Shaping a minibinder against a DUF982 domain protein

A tyrosine projecting from a helix was the most distinctive residue of the site on this target, a DUF982 domain-containing protein from Phyllobacteriaceae. Alanines, an arginine, a leucine and a tryptophan followed it along the helical surface, and loops lay nearby. All structures and all effects on binding described here were calculated, and none was measured.

Target sequence: MNHATFDRPVPVFIGLGFPQEIENVLDAYNILIEWNGIPDLDRAGAIEVCRKAIRGERDGKDAREAFQRFVRGKGILAEDAYSNAASRLAREWSVQP

Starting binder, 92 residues: SDEEILRRKARRFMEILAEDENLEKTPENVKGGILFFARNYTASTAEAEGLSPEESDRLYRQAIAILLEIARELFPGVPDDYYDFLHREYLQ

In the starting model, the binder's first helix laid F13, I16 and L17 against the target's helical surface, while its second helix met target Y82 through N29 and F36. Each mutant was built on the incumbent, the best design so far, and compared with it.

The first mutant carried E24->D, in a binder loop where the glutamate had no lasting contact with the target. The edit was predicted to be neutral and was not kept. Aspartate made no contact either, so shortening the side chain while keeping its charge probably mattered little.

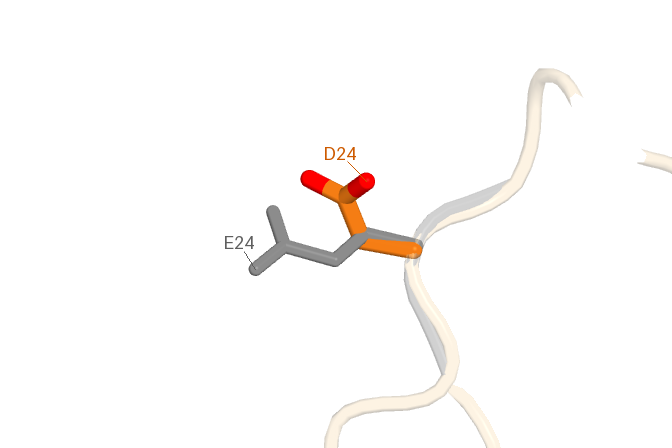
The E24->D edit, with no target residue near enough to draw; close-ups show the old side chain in gray, the new one in orange and target residues in blue. Throughout, dashed lines are the polar contacts of just the one model drawn; a bond that most other predictions lack is treated as absent in the text.

G32->A added a methyl group to the second helix, where glycine had only grazed target Y82. Predicted affinity was essentially unchanged, and the incumbent stayed. The binder shifted, and both A32 and its loop residue L23 packed against Y82, but the extra contact brought no evident advantage.

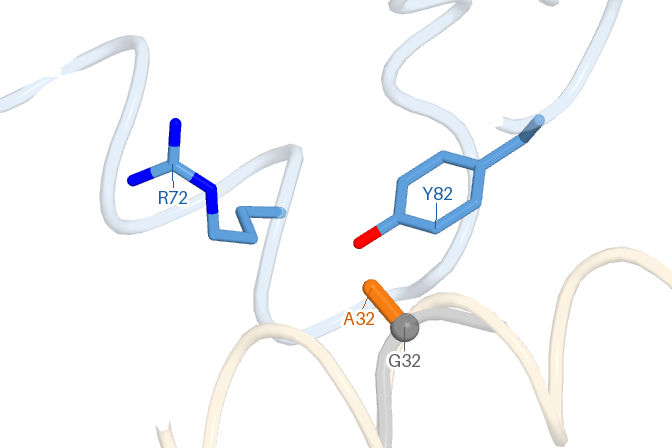
G32->A with target R72 and Y82.

The next mutant combined R8->K and N29->L. Binder R8, in the first helix, had rested on target W93, and N29 had hydrogen-bonded to Y82 through its backbone. The pair was predicted to be neutral and was set aside. K8 still lay on W93, while L29 kept the hydrogen bond and packed on target F13 and Y82. In a shifted pose, the binder's loop also reached target F13, L16 and I76. Again, new contacts alone did not make a better design.

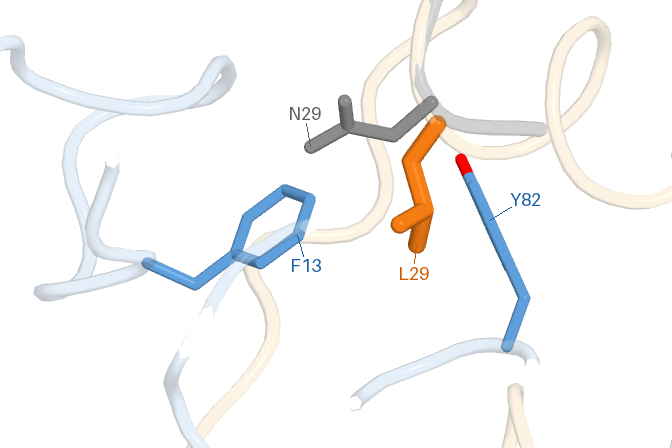
N29->L with target F13 and Y82.

G33->Y put an aromatic ring in the second helix, where glycine had lightly touched target Y82. This was predicted to impair binding, and the edit was dropped. The mutant could not be placed reliably on the target, so its contacts were unknown. A plausible explanation was that so large a side chain had no room beside Y82.

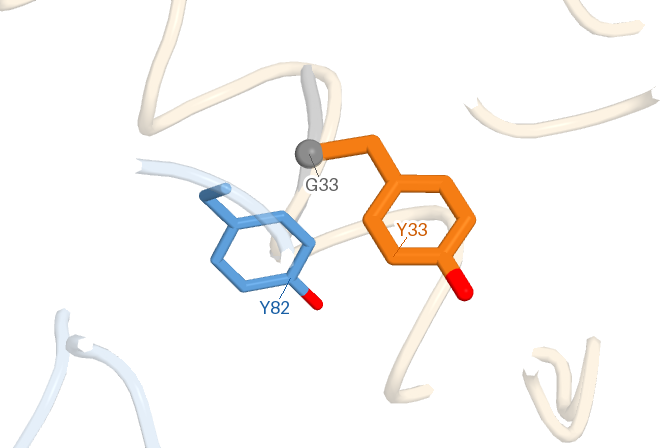
G33->Y with target Y82.

L17->F and F36->M altered a hydrophobic residue on each contacting helix. Binder L17 had packed on target Y82 and A85, and F36 on Y82 and A86. The result was a predicted loss, with no trustworthy model of the complex, and neither edit was retained. Both replacements were still hydrophobic, which suggested that shape mattered at one or both positions.

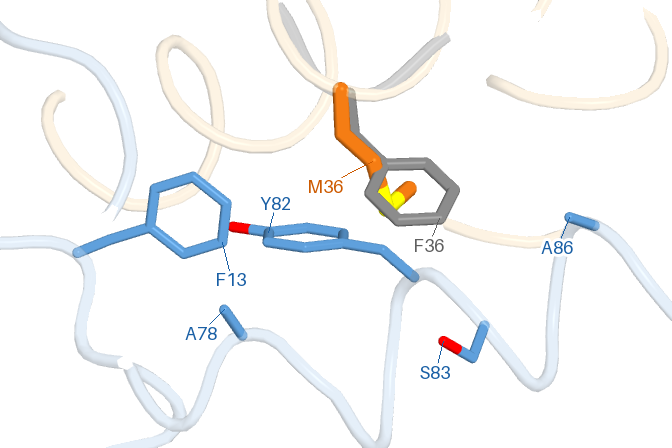
F36->M with target F13, A78, Y82, S83 and A86.

R12->Y was paired with L17->S in the first helix. Binder R12 had packed on target L89 and formed a salt bridge with E92, although it also lay near the like charge of R88; L17 had covered Y82 and A85. The mutant was predicted to bind more weakly and was discarded. Its placement was uncertain. Removing the salt bridge or putting a small polar group against a nonpolar patch could each have been responsible.

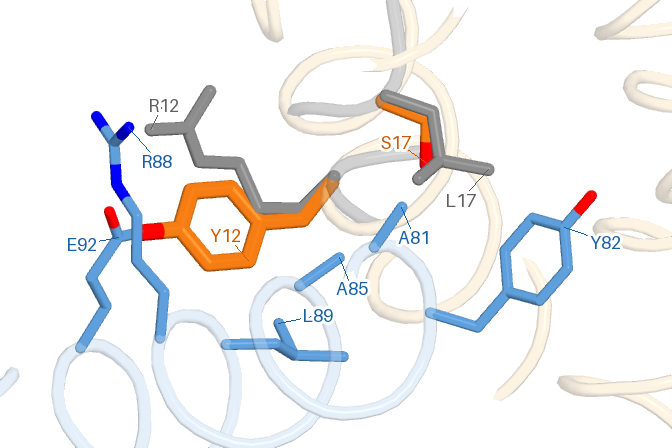
R12->Y and L17->S with target A81, Y82, A85, R88, L89 and E92.

N29->W and G33->A changed positions one turn apart on the second helix, where N29 had made its backbone hydrogen bond to target Y82 and G33 had brushed the same residue. Predicted affinity increased greatly, and this mutant became the incumbent. W29 kept the bond and packed on target E79 and Y82, while A33 packed on Y82 and made a backbone hydrogen bond to it. As the binder settled into a new position, its F13 reached Y82, its L17 reached A81, and its K31 hydrogen-bonded to the backbone of target K74.

The likely reason was a closer enclosure of the tyrosine. Tryptophan offered a broader surface than the leucine tried earlier, and alanine, which also favors a helix more than glycine does, could fit where tyrosine apparently had not. Neither edit was tried alone, so the credit belonged to the pair.

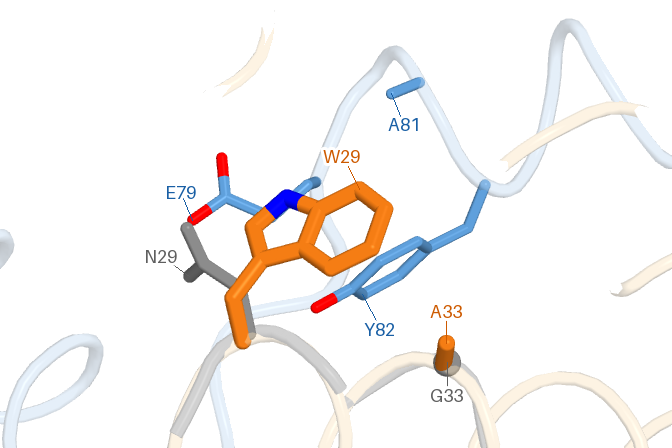
N29->W and G33->A with target E79, A81 and Y82.

E19->W and K31->Y replaced charged residues with aromatic ones. Binder E19, in the first helix, had formed a salt bridge with target R88, and K31, in the second, had bonded to the backbone of K74 and packed on G75. The combination was predicted to be deleterious and was not adopted. W19 found no stable partner, and Y31 only skimmed target G73, K74 and G75. The rings seemed to have given up specific polar interactions for very little packing.

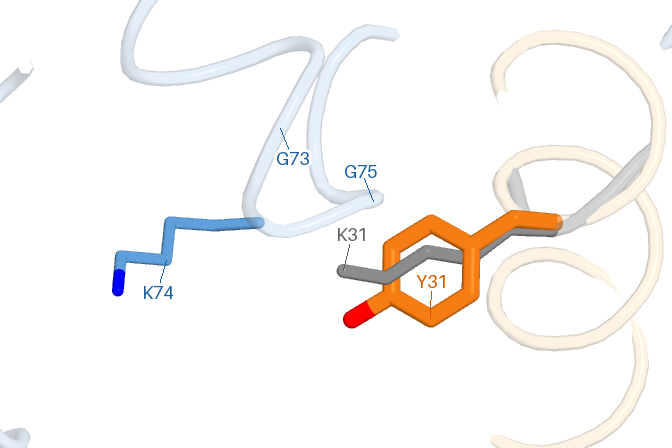
K31->Y with target G73, K74 and G75.

In the following mutant, K9->I accompanied Y60->W. Binder K9, in the first helix, had lain against target W93, and Y60, in the third, against the target's loop residue L16. Predicted affinity decreased sharply, leaving the incumbent in place. No dependable pose emerged. Branched isoleucine may have followed the tryptophan ring less well than flexible lysine, or W60 may have been too bulky, but the effects could not be separated.

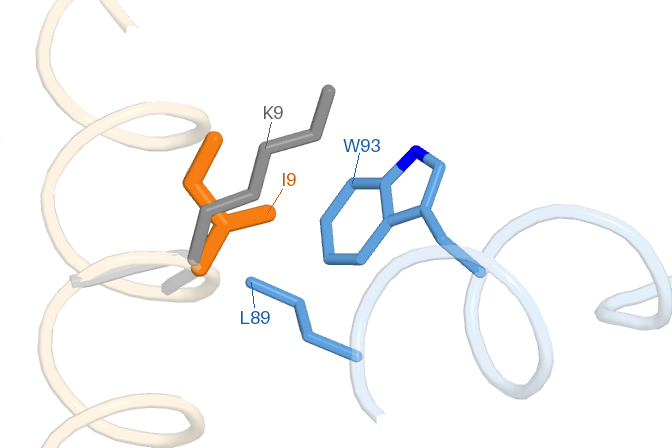
K9->I with target L89 and W93.

N40->M changed a second-helix residue that had made only glancing contact with target F18. It gave a predicted gain and was carried forward. M40 packed on target A86, and binder R39 gained contact with target L16. Because this edit stood alone, the effect could be assigned to it. A longer, flexible, nonpolar side chain probably suited the alanine's methyl group better than a polar amide did.

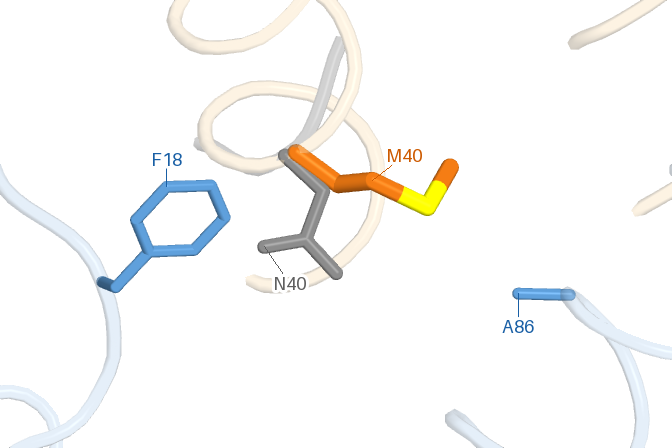
N40->M with target F18 and A86.

R8->S and I34->V both shortened side chains. Binder R8 had packed on target W93, whereas I34, in the second helix, had no persistent target contact. Together they were predicted to improve binding, and both entered the incumbent. S8 still touched W93 and V34 remained out of contact, so the contacts did not explain the result. They did suggest that position 8 had no need of a long, positive side chain.

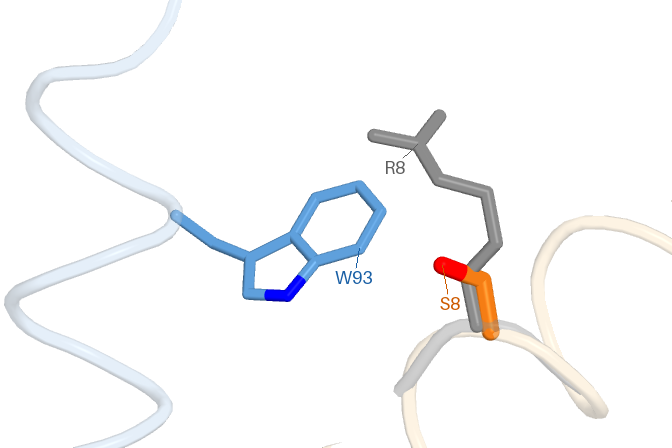
R8->S with target W93.

L23->F came with G32->S. The binder's loop residue L23 now had no regular contact with the target, and G32 lightly touched target F13, G75 and Y82. A large predicted loss followed, and the mutant was rejected. Both new residues packed on Y82, and S32 hydrogen-bonded to it and, backbone to backbone, to G75. However, the bond from binder A33 to Y82 disappeared, as did the salt bridge from E19 to target R88. Crowding around the tyrosine may have displaced better interactions than it created.

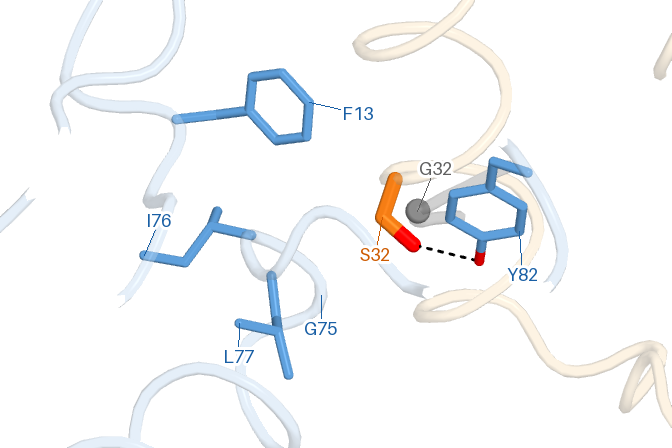
G32->S with target F13, G75, I76, L77 and Y82.

T26->S, in the binder's loop, was combined with S44->E, in its second helix. Neither original residue had held a steady contact with the target. The mutant was predicted to bind much more weakly and was not kept. The replacements made no such contact either, though binder L35 lost its packing on target F13. The cause was unclear; an indirect effect on the binder's own conformation was one possibility.

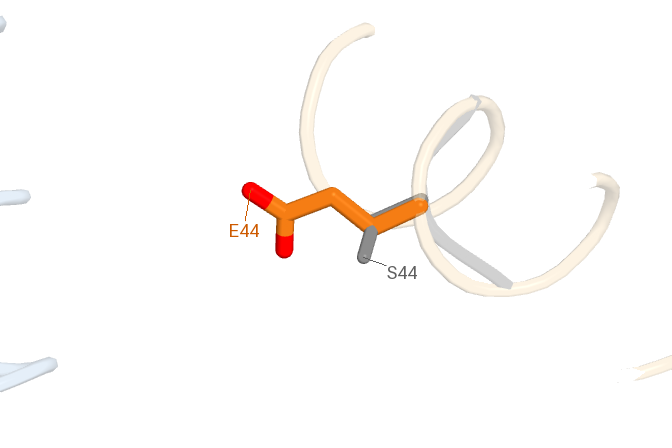
S44->E, with no target residue near enough to draw.

E19->Q removed the charge from the binder glutamate that paired with target R88, while nearly preserving its shape. Predicted affinity decreased, so glutamate stayed. Q19 hardly touched R88. Binder L23 gained contact with target A81, but E28 left target G75 and L35 left target F13. This single edit, consistent with the earlier mutant containing W19, pointed to the value of a negative charge here.

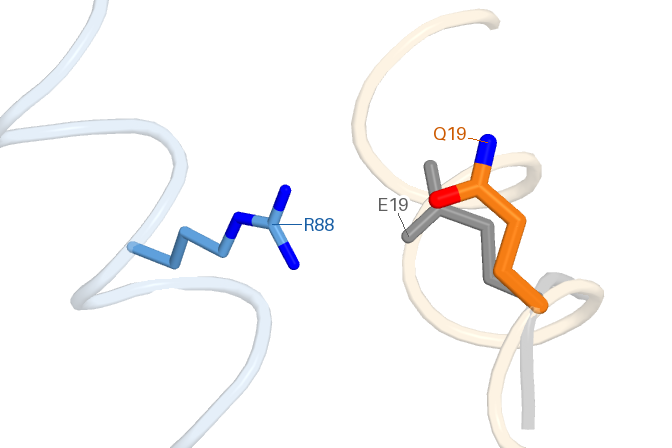
E19->Q with target R88.

G32->S was then tried with S44->E. Binder G32 had grazed target F13, G75 and Y82, while S44 had no settled contact. The pair was predicted to be deleterious and was passed over. S32 packed on G75 and Y82 and hydrogen-bonded to the tyrosine, E44 just reached target F18, and binder L35 again lost target F13. The new hydrogen bond evidently did not offset whatever the pair disturbed.

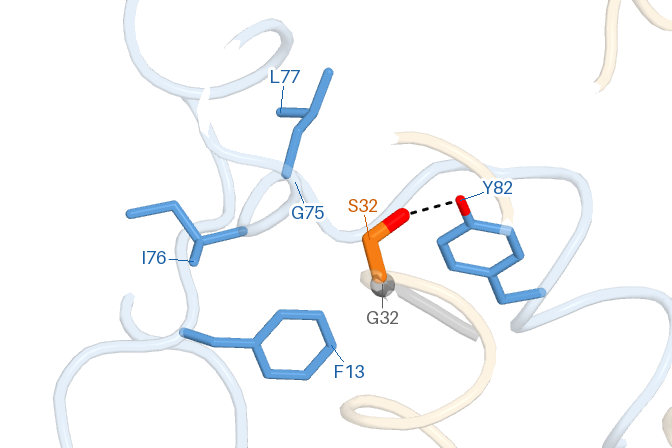
G32->S, from the mutant with S44->E, beside target F13, G75, I76, L77 and Y82.

Another mutant joined T26->S, at the loop position without a steady contact, to G32->S, at the glycine skimming target F13, G75 and Y82. It was predicted to impair binding severely, and the incumbent stood. S26 stayed clear of the target and S32 repeated its packing and hydrogen bond, while binder E28 lost G75 and L35 lost target F13. Serine 32 may have nudged the helix away from the target's loops. Yet both mutants containing T26->S showed large predicted losses, and neither edit was tested alone.

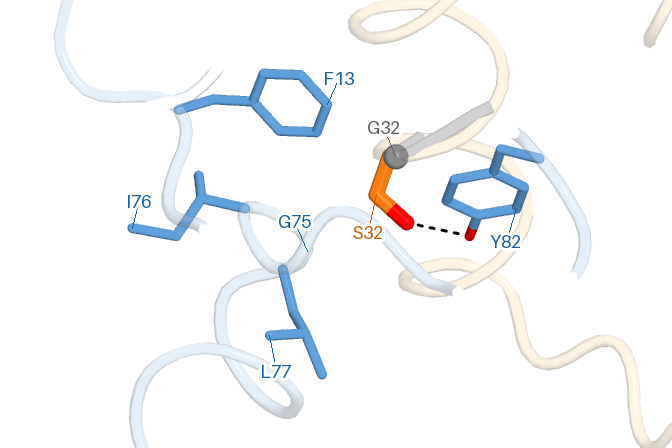
G32->S, from the mutant with T26->S, beside target F13, G75, I76, L77 and Y82.

The best design overall carried R8->S, N29->W, G33->A, I34->V and N40->M. It was predicted to bind far more tightly than the starting binder, and its interface was modelled with confidence.

Final sequence: SDEEILRSKARRFMEILAEDENLEKTPEWVKGAVLFFARMYTASTAEAEGLSPEESDRLYRQAIAILLEIARELFPGVPDDYYDFLHREYLQ

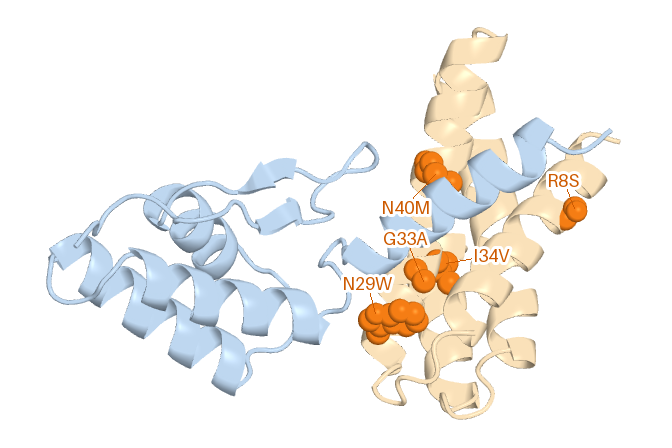
The final complex, with the target in pale blue, the binder in pale orange and side chains that differ from the start as orange spheres.

The predictions favored a binder that enclosed target Y82, with tryptophan at 29 and a small alanine at 33 joining its F13, L17 and F36. Target A85, A86 and L89 suited nonpolar partners, including binder I16 and a methionine at 40. The charged edge favored glutamate at 19 opposite target R88, and the best design retained R12 opposite E92. Target W93 accepted serine at 8 alongside K9, while binder E28, K31, L35 and R39 held the region of the target's loops.

The clearest things to avoid, according to the predictions, were a bulky ring at 33 and loss of the charge at 19. Serine at 26 or 32, glutamate at 44, and replacements at 9, 12, 17, 23, 31, 36 and 60 also appeared in mutants predicted to bind more weakly, though only in combinations. Added contact with Y82 was not enough in itself: the predictions favored it when the surrounding interactions survived.